Target, succinate dehydrogenase assembly factor 2 from Algiphilus (possibly a single domain): MRRYTGRMTDTSIPRELRWRLRRGMKELDLVLTRWAEDCYAEASDESRQAFHALLDQEDPDLWSWLMGYRPPPPGVIADMIDDLRRYR

Starting binder, a 122-residue nanobody: EVQLVESGGGLVQPGGSLTLSCAASGSIRRINNAAWYRQAPGKKRELVAGISSDGDTEYMDSVKGRFTISRDNAKNSVYLQMNSLRAEDTAVYYCAARVLLIEGGYFTYLYWGQGTLVTVSS

This is the structural model for those sequences.
Amino acid sequence: MRRYTGRMTDTSIPRELRWRLRRGMKELDLVLTRWAEDCYAEASDESRQAFHALLDQEDPDLWSWLMGYRPPPPGVIADMIDDLRRYR
Amino acid sequence: EVQLVESGGGLVQPGGSLTLSCAASGSIRRINNAAWYRQAPGKKRELVAGISSDGDTEYMDSVKGRFTISRDNAKNSVYLQMNSLRAEDTAVYYCAARVLLIEGGYFTYLYWGQGTLVTVSS
Repeated sequence: MRRYTGRMTDTSIPRELRWRLRRGMKELDLVLTRWAEDCYAEASDESRQAFHALLDQEDPDLWSWLMGYRPPPPGVIADMIDDLRRYR
Repeated sequence: EVQLVESGGGLVQPGGSLTLSCAASGSIRRINNAAWYRQAPGKKRELVAGISSDGDTEYMDSVKGRFTISRDNAKNSVYLQMNSLRAEDTAVYYCAARVLLIEGGYFTYLYWGQGTLVTVSS
């Protein structure tokens, strides 16, 4: 279920995850944070684990995959990138 | 090559104080967000405190009012002042920082220190 675009306070995201979303690149942080705030709490365990694996990747790789400049590695990273791209 | 070096750990009595320091060295334009984590034996590593590039701070509940995270951007350093220490604060403390590299454009890169041991014991 999608939350309001005006962004409400949301405490469903674990504190450590919220910290990991603050990477310092505004465009990337926005994409990752929006999905996390809207989808993480209701996602499957597999989707949550994939999101954590994605956050372990380097920012240039994440950006290239999200923008479609390069394909992500097949598997959980690619599935998560597909989800993020659809949600944009 | 970027390195984060922690210092300031040691043995301290309950109720005592320690200041941890984390200095970043190498080809750094600046530190963005930084944090202190800790890991006690047999436990998961946990976020203790974080500080953003603009100075906004976060703390785990058990350390609020006792610990203070701070930064000195001119020295590329992050600090954790630990007061009213308790036995449960015993852990290896790790500095983690996202940095902007001189040659890295606008991307940030996450680095970890090797850790500094804090032991709170009578």

Residues are numbered sequentially along each chain, not by an antibody scheme. Every structure and outcome here is computed, and none has been measured.

The target site spans two stretches. One holds the helical Arg15, Glu16, Trp19 and Asp29, with a loop from Arg22 to Met25. The other holds Leu55, Gln57, Glu58, Asp59, Pro60 and Trp63.

At the start, binder Asn33, Ala35 and Leu47 surround target Trp19. In the binder's CDR3, Arg98 forms a salt bridge with target Asp59, Phe107 lies against target Met25, Asp59, Pro60 and Trp63, and Thr108 hydrogen-bonds to both stretches. Each variant is built from, and compared with, the best design so far, called the incumbent.

## Variant 1

What do E58I in CDR2 and Y109H in CDR3 do together?

Result: The pair is predicted to be neutral, and the incumbent stays. Binder Ile58 packs against target Arg15 and Trp19, which glutamate only grazed, and binder Tyr59 and Met60 also engage that arginine. However, His109 gives up target Pro60, and Thr108 loses its hydrogen bond to target Asp59. Gains and losses may cancel.

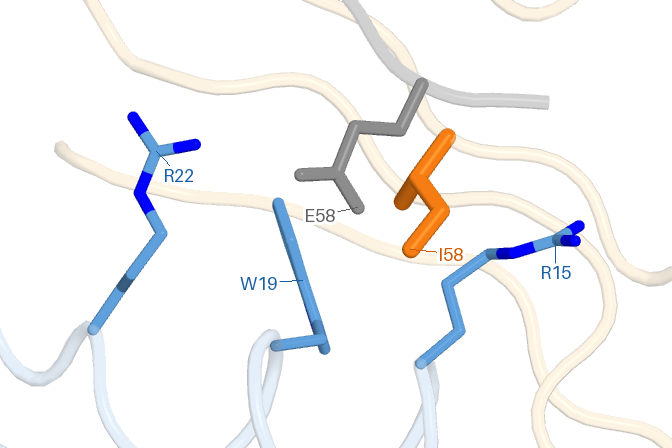
E58I, with the old side chain in gray, the new one in orange, and target Arg15, Trp19 and Arg22 in blue. The close-ups each come from a single predicted structure, whose polar contacts are dashed; a bond that most other predictions lack is treated as absent in the text.

## Variant 2

How does A34L in CDR1 fare with T108A in CDR3?

Result: The variant scores level with the incumbent and is not kept. Binder position 34 remains at the fringe of target Trp19. Ala108 loses threonine's packing on target Gly24 and its hydrogen bonds to target Asp59 and the Arg23 backbone, so these contacts appear dispensable here.

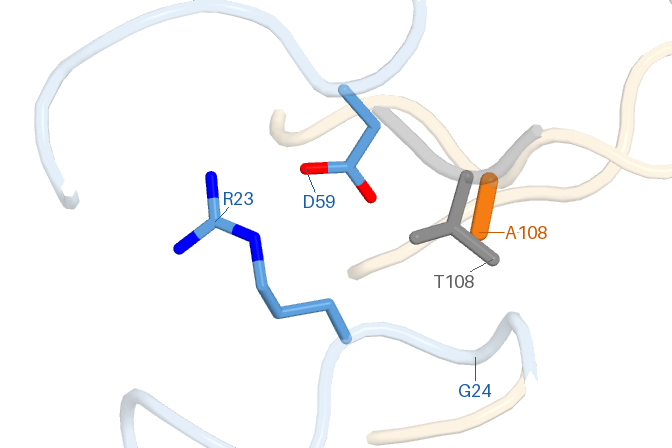
T108A beside target Arg23, Gly24 and Asp59.

## Variant 3

What follows from the neighboring mutations F107W and T108V?

Result: They are computed to be unfavorable. The binder can no longer be placed reliably, so its new contacts are unknown. Tryptophan may be too large for phenylalanine's seat among target Met25, Pro60 and Trp63, while valine puts a methyl where threonine's hydrogen-bonding hydroxyl was. Either could be responsible.

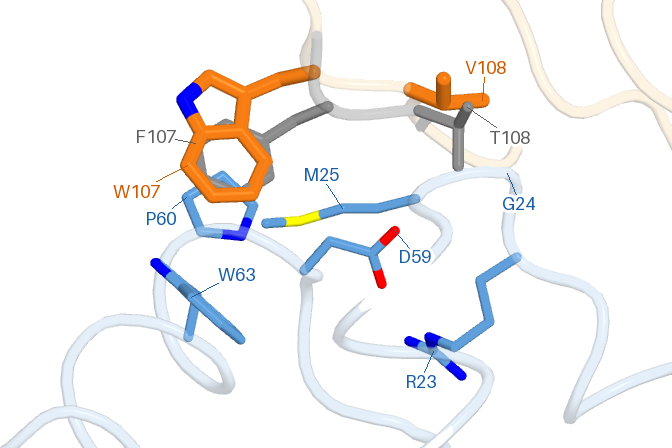
F107W and T108V with target Arg23, Gly24, Met25, Asp59, Pro60 and Trp63.

## Variant 4

What if F107W comes with N33W in CDR1?

Result: This variant scores below the incumbent, with no dependable binding geometry. Binder Asn33 had rested on target Trp19 and bonded to the target Arg22 backbone, a role a bulky indole may not fill. F107W now appears in two setbacks, but never alone.

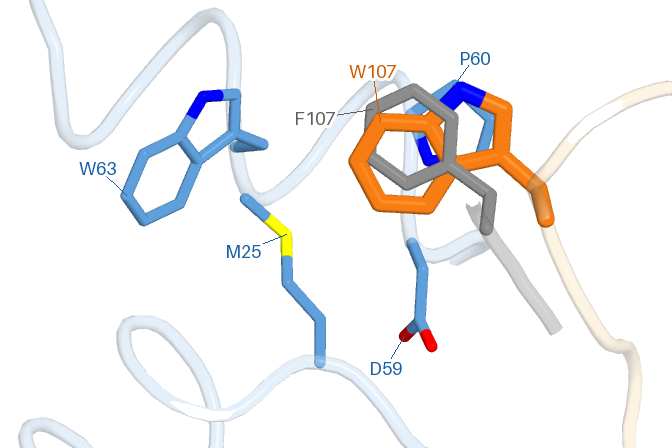
F107W among target Met25, Asp59, Pro60 and Trp63.

## Variant 5

What does removing a side chain with T108G do?

Result: The mutation is predicted to be harmless, though the incumbent stays. Binder Gly108 only brushes target Asp59, leaving behind threonine's hydrogen bonds and its contact with target Gly24. As alanine suggested, a well-connected residue need not be essential.

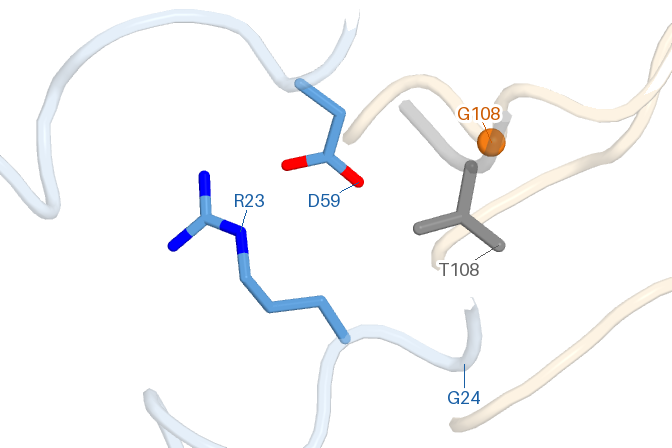
T108G near target Arg23, Gly24 and Asp59.

## Variant 6

How does E58I do alongside N32S in CDR1?

Result: The pair is predicted to be helpful and becomes the incumbent. Binder Ser32, like the asparagine before it, barely reaches the target loop. Ile58 again packs against target Arg15 and Trp19, whose aliphatic stem and indole plausibly suit a nonpolar neighbor. Binder Asp54 gains a salt bridge to target Arg22, while binder Met60 and the Tyr59 backbone engage target Arg15. Neither mutation can take sole credit.

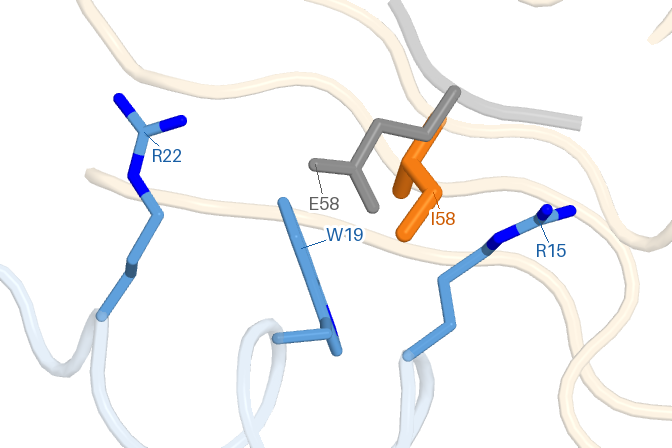
E58I with target Arg15, Trp19 and Arg22.

## Variant 7

What is the effect of G50L in CDR2 with R98V in CDR3?

Result: The variant scores far below the incumbent, and its placement is uncertain. Valine cannot reproduce binder Arg98's salt bridge to target Asp59, which may matter more than relieving repulsion from target Arg23. Leucine might also crowd target Trp19, which binder Gly50 scarcely touched.

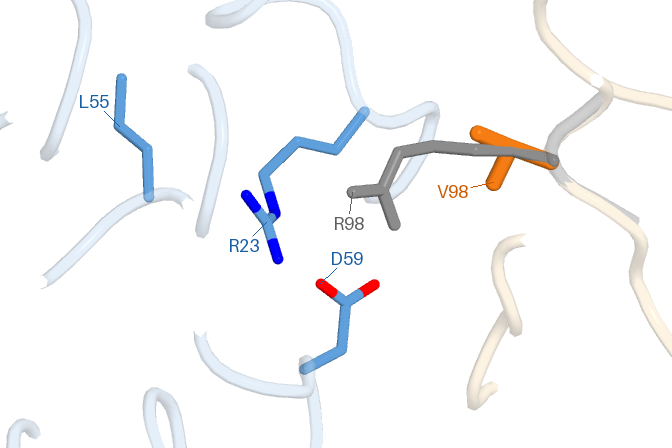
R98V laid onto the earlier design's pose, with target Arg23, Leu55 and Asp59.

## Variant 8

What happens when N33E puts an acid near target Arg22?

Result: The mutation is predicted to be harmful. Binder Glu33 still contacts target Trp19 and forms a salt bridge with Arg22, but loses asparagine's bond to that arginine's backbone. Binder Met60 also leaves target Arg15, and the Thr108 backbone releases target Asp59. The new charge pair apparently does not repay these losses.

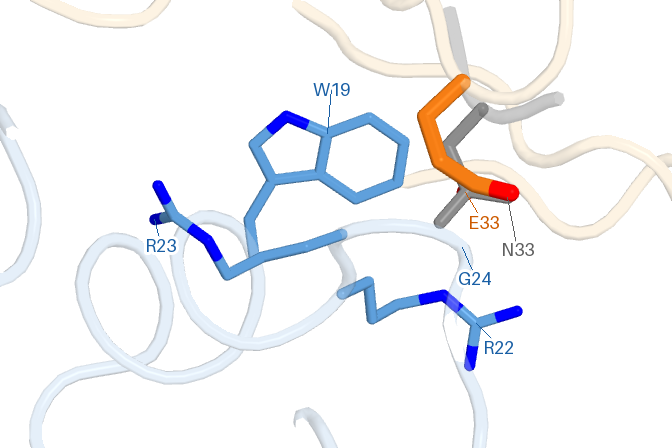
N33E beside target Trp19, Arg22, Arg23 and Gly24.

## Variant 9

How do I51V in CDR2 and Y106P in CDR3 compare with the incumbent?

Result: They are computed to be favorable, and both are carried forward. Before and after, binder position 51 only skims target Trp19 and position 106 only skims target Met25. The binder even loses the same Met60 and Thr108 contacts as in variant 8, so contacts do not explain the gain. Proline may stiffen CDR3 in a useful shape.

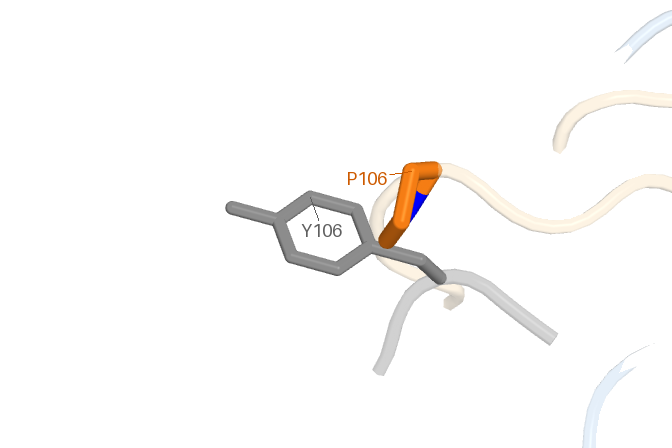
Y106P, with no target residue close enough to draw.

## Variant 10

What comes of combining P106L and T108V?

Result: The combination is predicted to be very harmful. Binder Leu106 has no steady target contact, where proline grazed target Met25. Val108 keeps target Gly24 but loses the hydrogen bonds to Arg23 and Asp59, and binder Lys64 nears the like-charged target Arg15. Since alanine and glycine were tolerated at 108, nonpolar bulk in a polar spot, or the loss of proline, is a likelier cause than missing bonds alone.

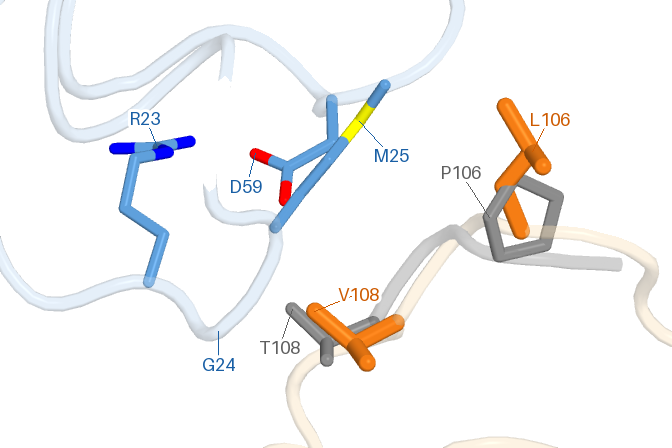
T108V and P106L with target Arg23, Gly24, Met25 and Asp59.

## Variant 11

What do G50V and D56Q change in CDR2?

Result: The variant scores about the same and is not adopted. Binder Val50 packs against target Trp19 more fully than glycine, and Tyr37 gains hydrogen bonds to target Glu16 and Trp19. Yet binder Leu47 and Ile58 leave that tryptophan, and Thr108 leaves target Gly24, suggesting a trade of contacts. Gln56, like aspartate, hardly reaches target Arg22.

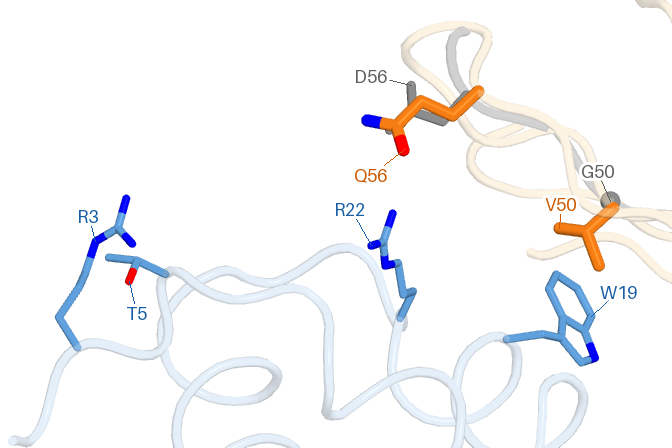
D56Q and G50V with target Arg3, Thr5, Trp19 and Arg22.

## Variant 12

Does lengthening an acid with D56E matter?

Result: The mutation is computed to be neutral, so Asp56 stays. The extra methylene lets binder Glu56 form a salt bridge with target Arg22, which aspartate only approached. It may add little because binder Asp54 already pairs with that arginine.

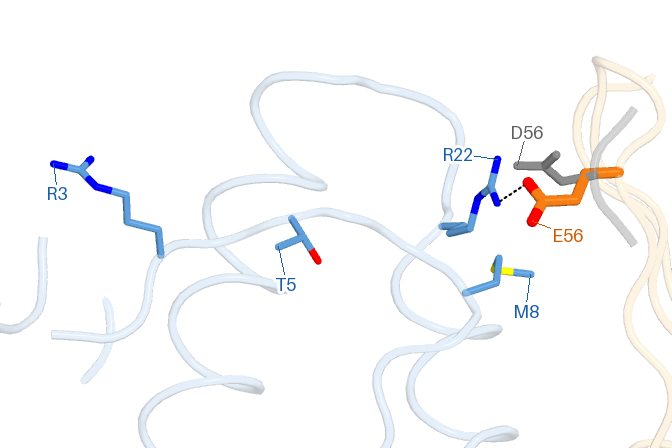
D56E near target Arg3, Thr5, Met8 and Arg22.

## Variant 13

How does the binder respond to T108I with Y109F?

Result: This pair scores below the incumbent. Binder Phe109 preserves tyrosine's packing on target Pro60. Ile108 retains target Gly24 but loses the bonds to Arg23 and Asp59, while binder Phe107 parts from target Asp59 and Lys64 approaches target Arg15. The resemblance to variant 10 points toward position 108 without isolating it.

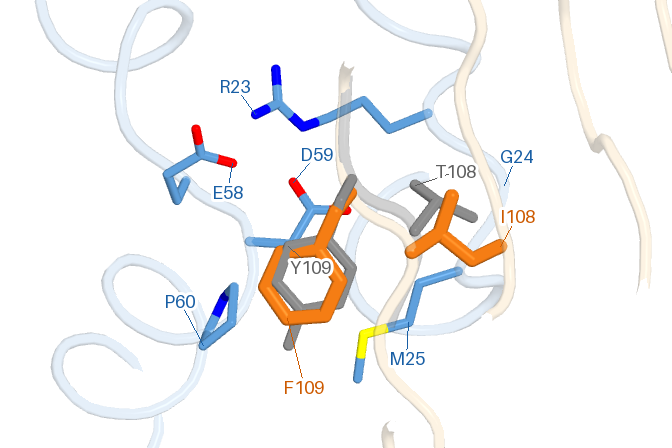
T108I and Y109F with target Arg23, Gly24, Asp59 and Pro60.

## Variant 14

What happens when S32N and I58E restore two starting residues?

Result: The reversal is predicted to be harmless, and the incumbent keeps Ser32 and Ile58. Binder position 32 stays marginal to the target loop. Binder Glu58 holds target Trp19 but lacks isoleucine's contact with target Met8, and Thr108 slips off target Gly24. The benefit in variant 6 may therefore depend on the surrounding sequence.

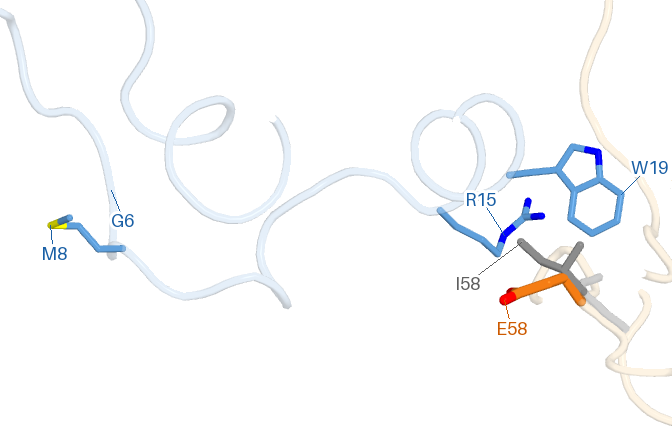
I58E with target Gly6, Met8, Arg15 and Trp19.

## Variant 15

What does Y109D, exchanging a ring for an acid, do?

Result: It is computed to be strongly unfavorable. Binder Asp109 loses tyrosine's packing on target Pro60 and finds no other steady contact, while Thr108 leaves target Gly24. Aromatic rings stack well on proline, whereas a carboxylate may be repelled by target Glu58 and Asp59. Histidine lost the same packing in variant 1 without a net penalty, so charge may be important.

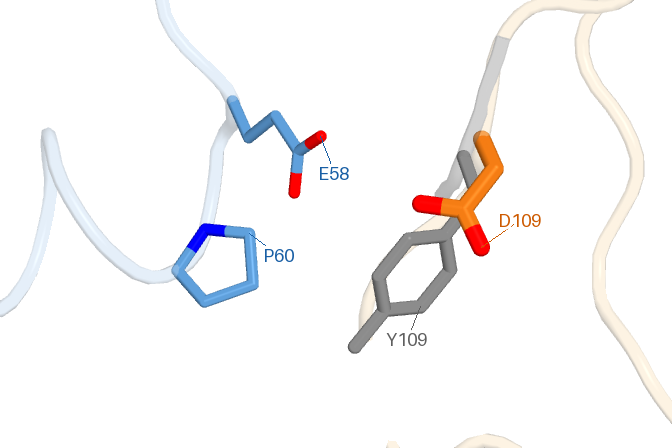
Y109D beside target Glu58 and Pro60.

## Variant 16

How does T57S in CDR2 fare?

Result: It scores on a par with the incumbent, which stays. Neither threonine nor serine makes lasting contact with the target. Binder Met60 gains packing against target Arg15 and Glu16, to no evident benefit.

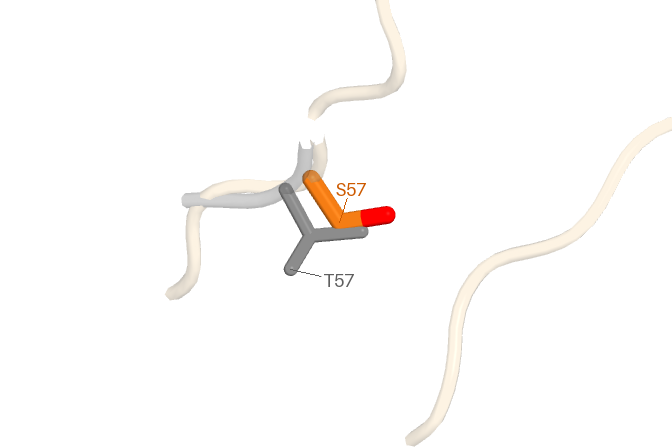
T57S, with no target residue near enough to show.

## Variant 17

What is the effect of V51L in CDR2?

Result: The mutation is predicted to be helpful and gives a new incumbent. Where valine barely met target Trp19, binder Leu51 hydrogen-bonds to it through its own backbone. Binder Ser32 bonds to the target Arg23 backbone as Thr108 lets go of it, and Asn33 gains a bond to the target Trp19 backbone and packing on Arg23. Leucine probably acts indirectly, adjusting how CDR1 and CDR2 sit.

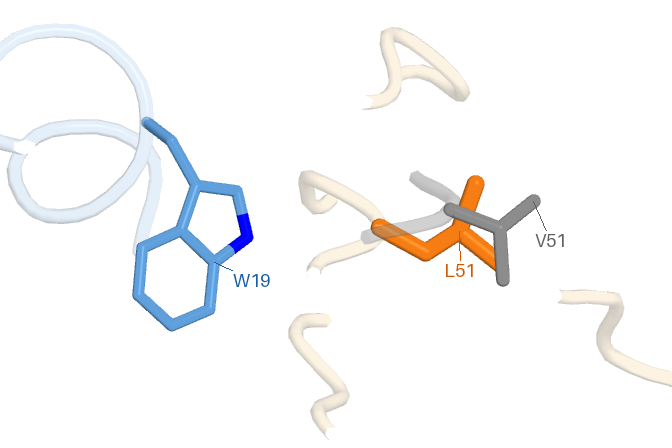
V51L beside target Trp19.

## Variant 18

What does P106G do in CDR3?

Result: The variant scores below the incumbent. Binder Pro106 by now packs against target Met25, which glycine only brushes. Lost nonpolar contact and a more flexible loop could both contribute.

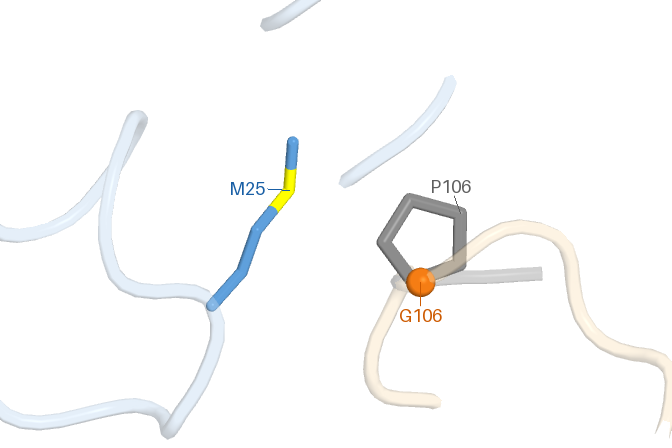
P106G beside target Met25.

## Variant 19

How does T108I do when paired with L110Y?

Result: The pair is predicted to be severely harmful, and no reliable complex emerges. Isoleucine removes the binder hydroxyl that bonded to target Asp59 and adds bulk near target Gly24. Tyrosine enlarges a residue that only grazed target Glu58. Their effects cannot be separated.

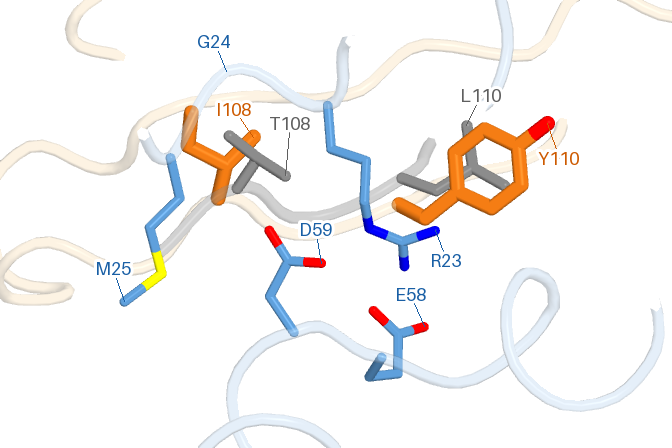
T108I and L110Y with target Arg23, Gly24, Met25, Glu58 and Asp59.

## What the target wants

The best design overall is variant 17: EVQLVESGGGLVQPGGSLTLSCAASGSIRRISNAAWYRQAPGKKRELVAGLSSDGDTIYMDSVKGRFTISRDNAKNSVYLQMNSLRAEDTAVYYCAARVLLIEGGPFTYLYWGQGTLVTVSS

It carries N32S, I51L, E58I and Y106P, scores far above the starting design, and has a confidently predicted interface.

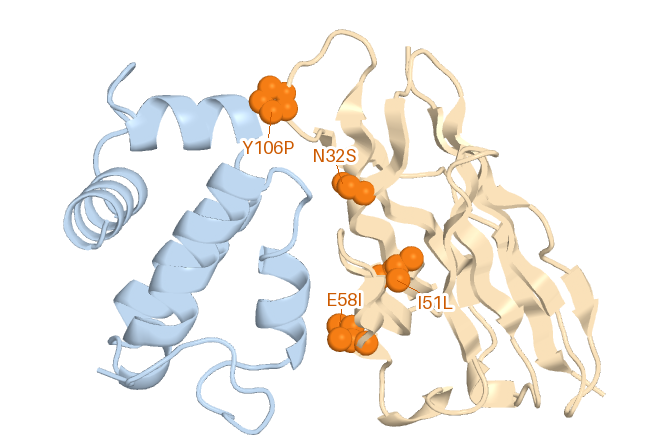
The final complex, with the target in pale blue, the binder in pale orange, and side chains that differ from the start as orange spheres.

The predictions favor a binder that holds both stretches of the site. Around target Trp19, they favor nonpolar packing from binder Ala35, Leu47 and Ile58, although glutamate can serve at 58, with leucine at 51 supporting a backbone hydrogen bond. Along target Arg22 and Arg23, the binder's small, neutral polar Ser32, Asn33 and Ser53 bond to the backbone, and Asp54 supplies a countercharge. Further charge pairing with target Arg22 brings nothing from binder position 56 and is unfavorable from 33.

In CDR3, the favored arrangement has Arg98 paired with target Asp59, Pro106 against target Met25, Phe107 among target Met25, Pro60 and Trp63, and an aromatic ring at 109 on target Pro60. Binder position 108 suits threonine and tolerated smaller residues in the starting design.

The predictions argue most directly against binder Asp109, Glu33 and Gly106. They also caution against valine or isoleucine at 108, tryptophan at 107 and removing Arg98, though each of these was tested only alongside another mutation.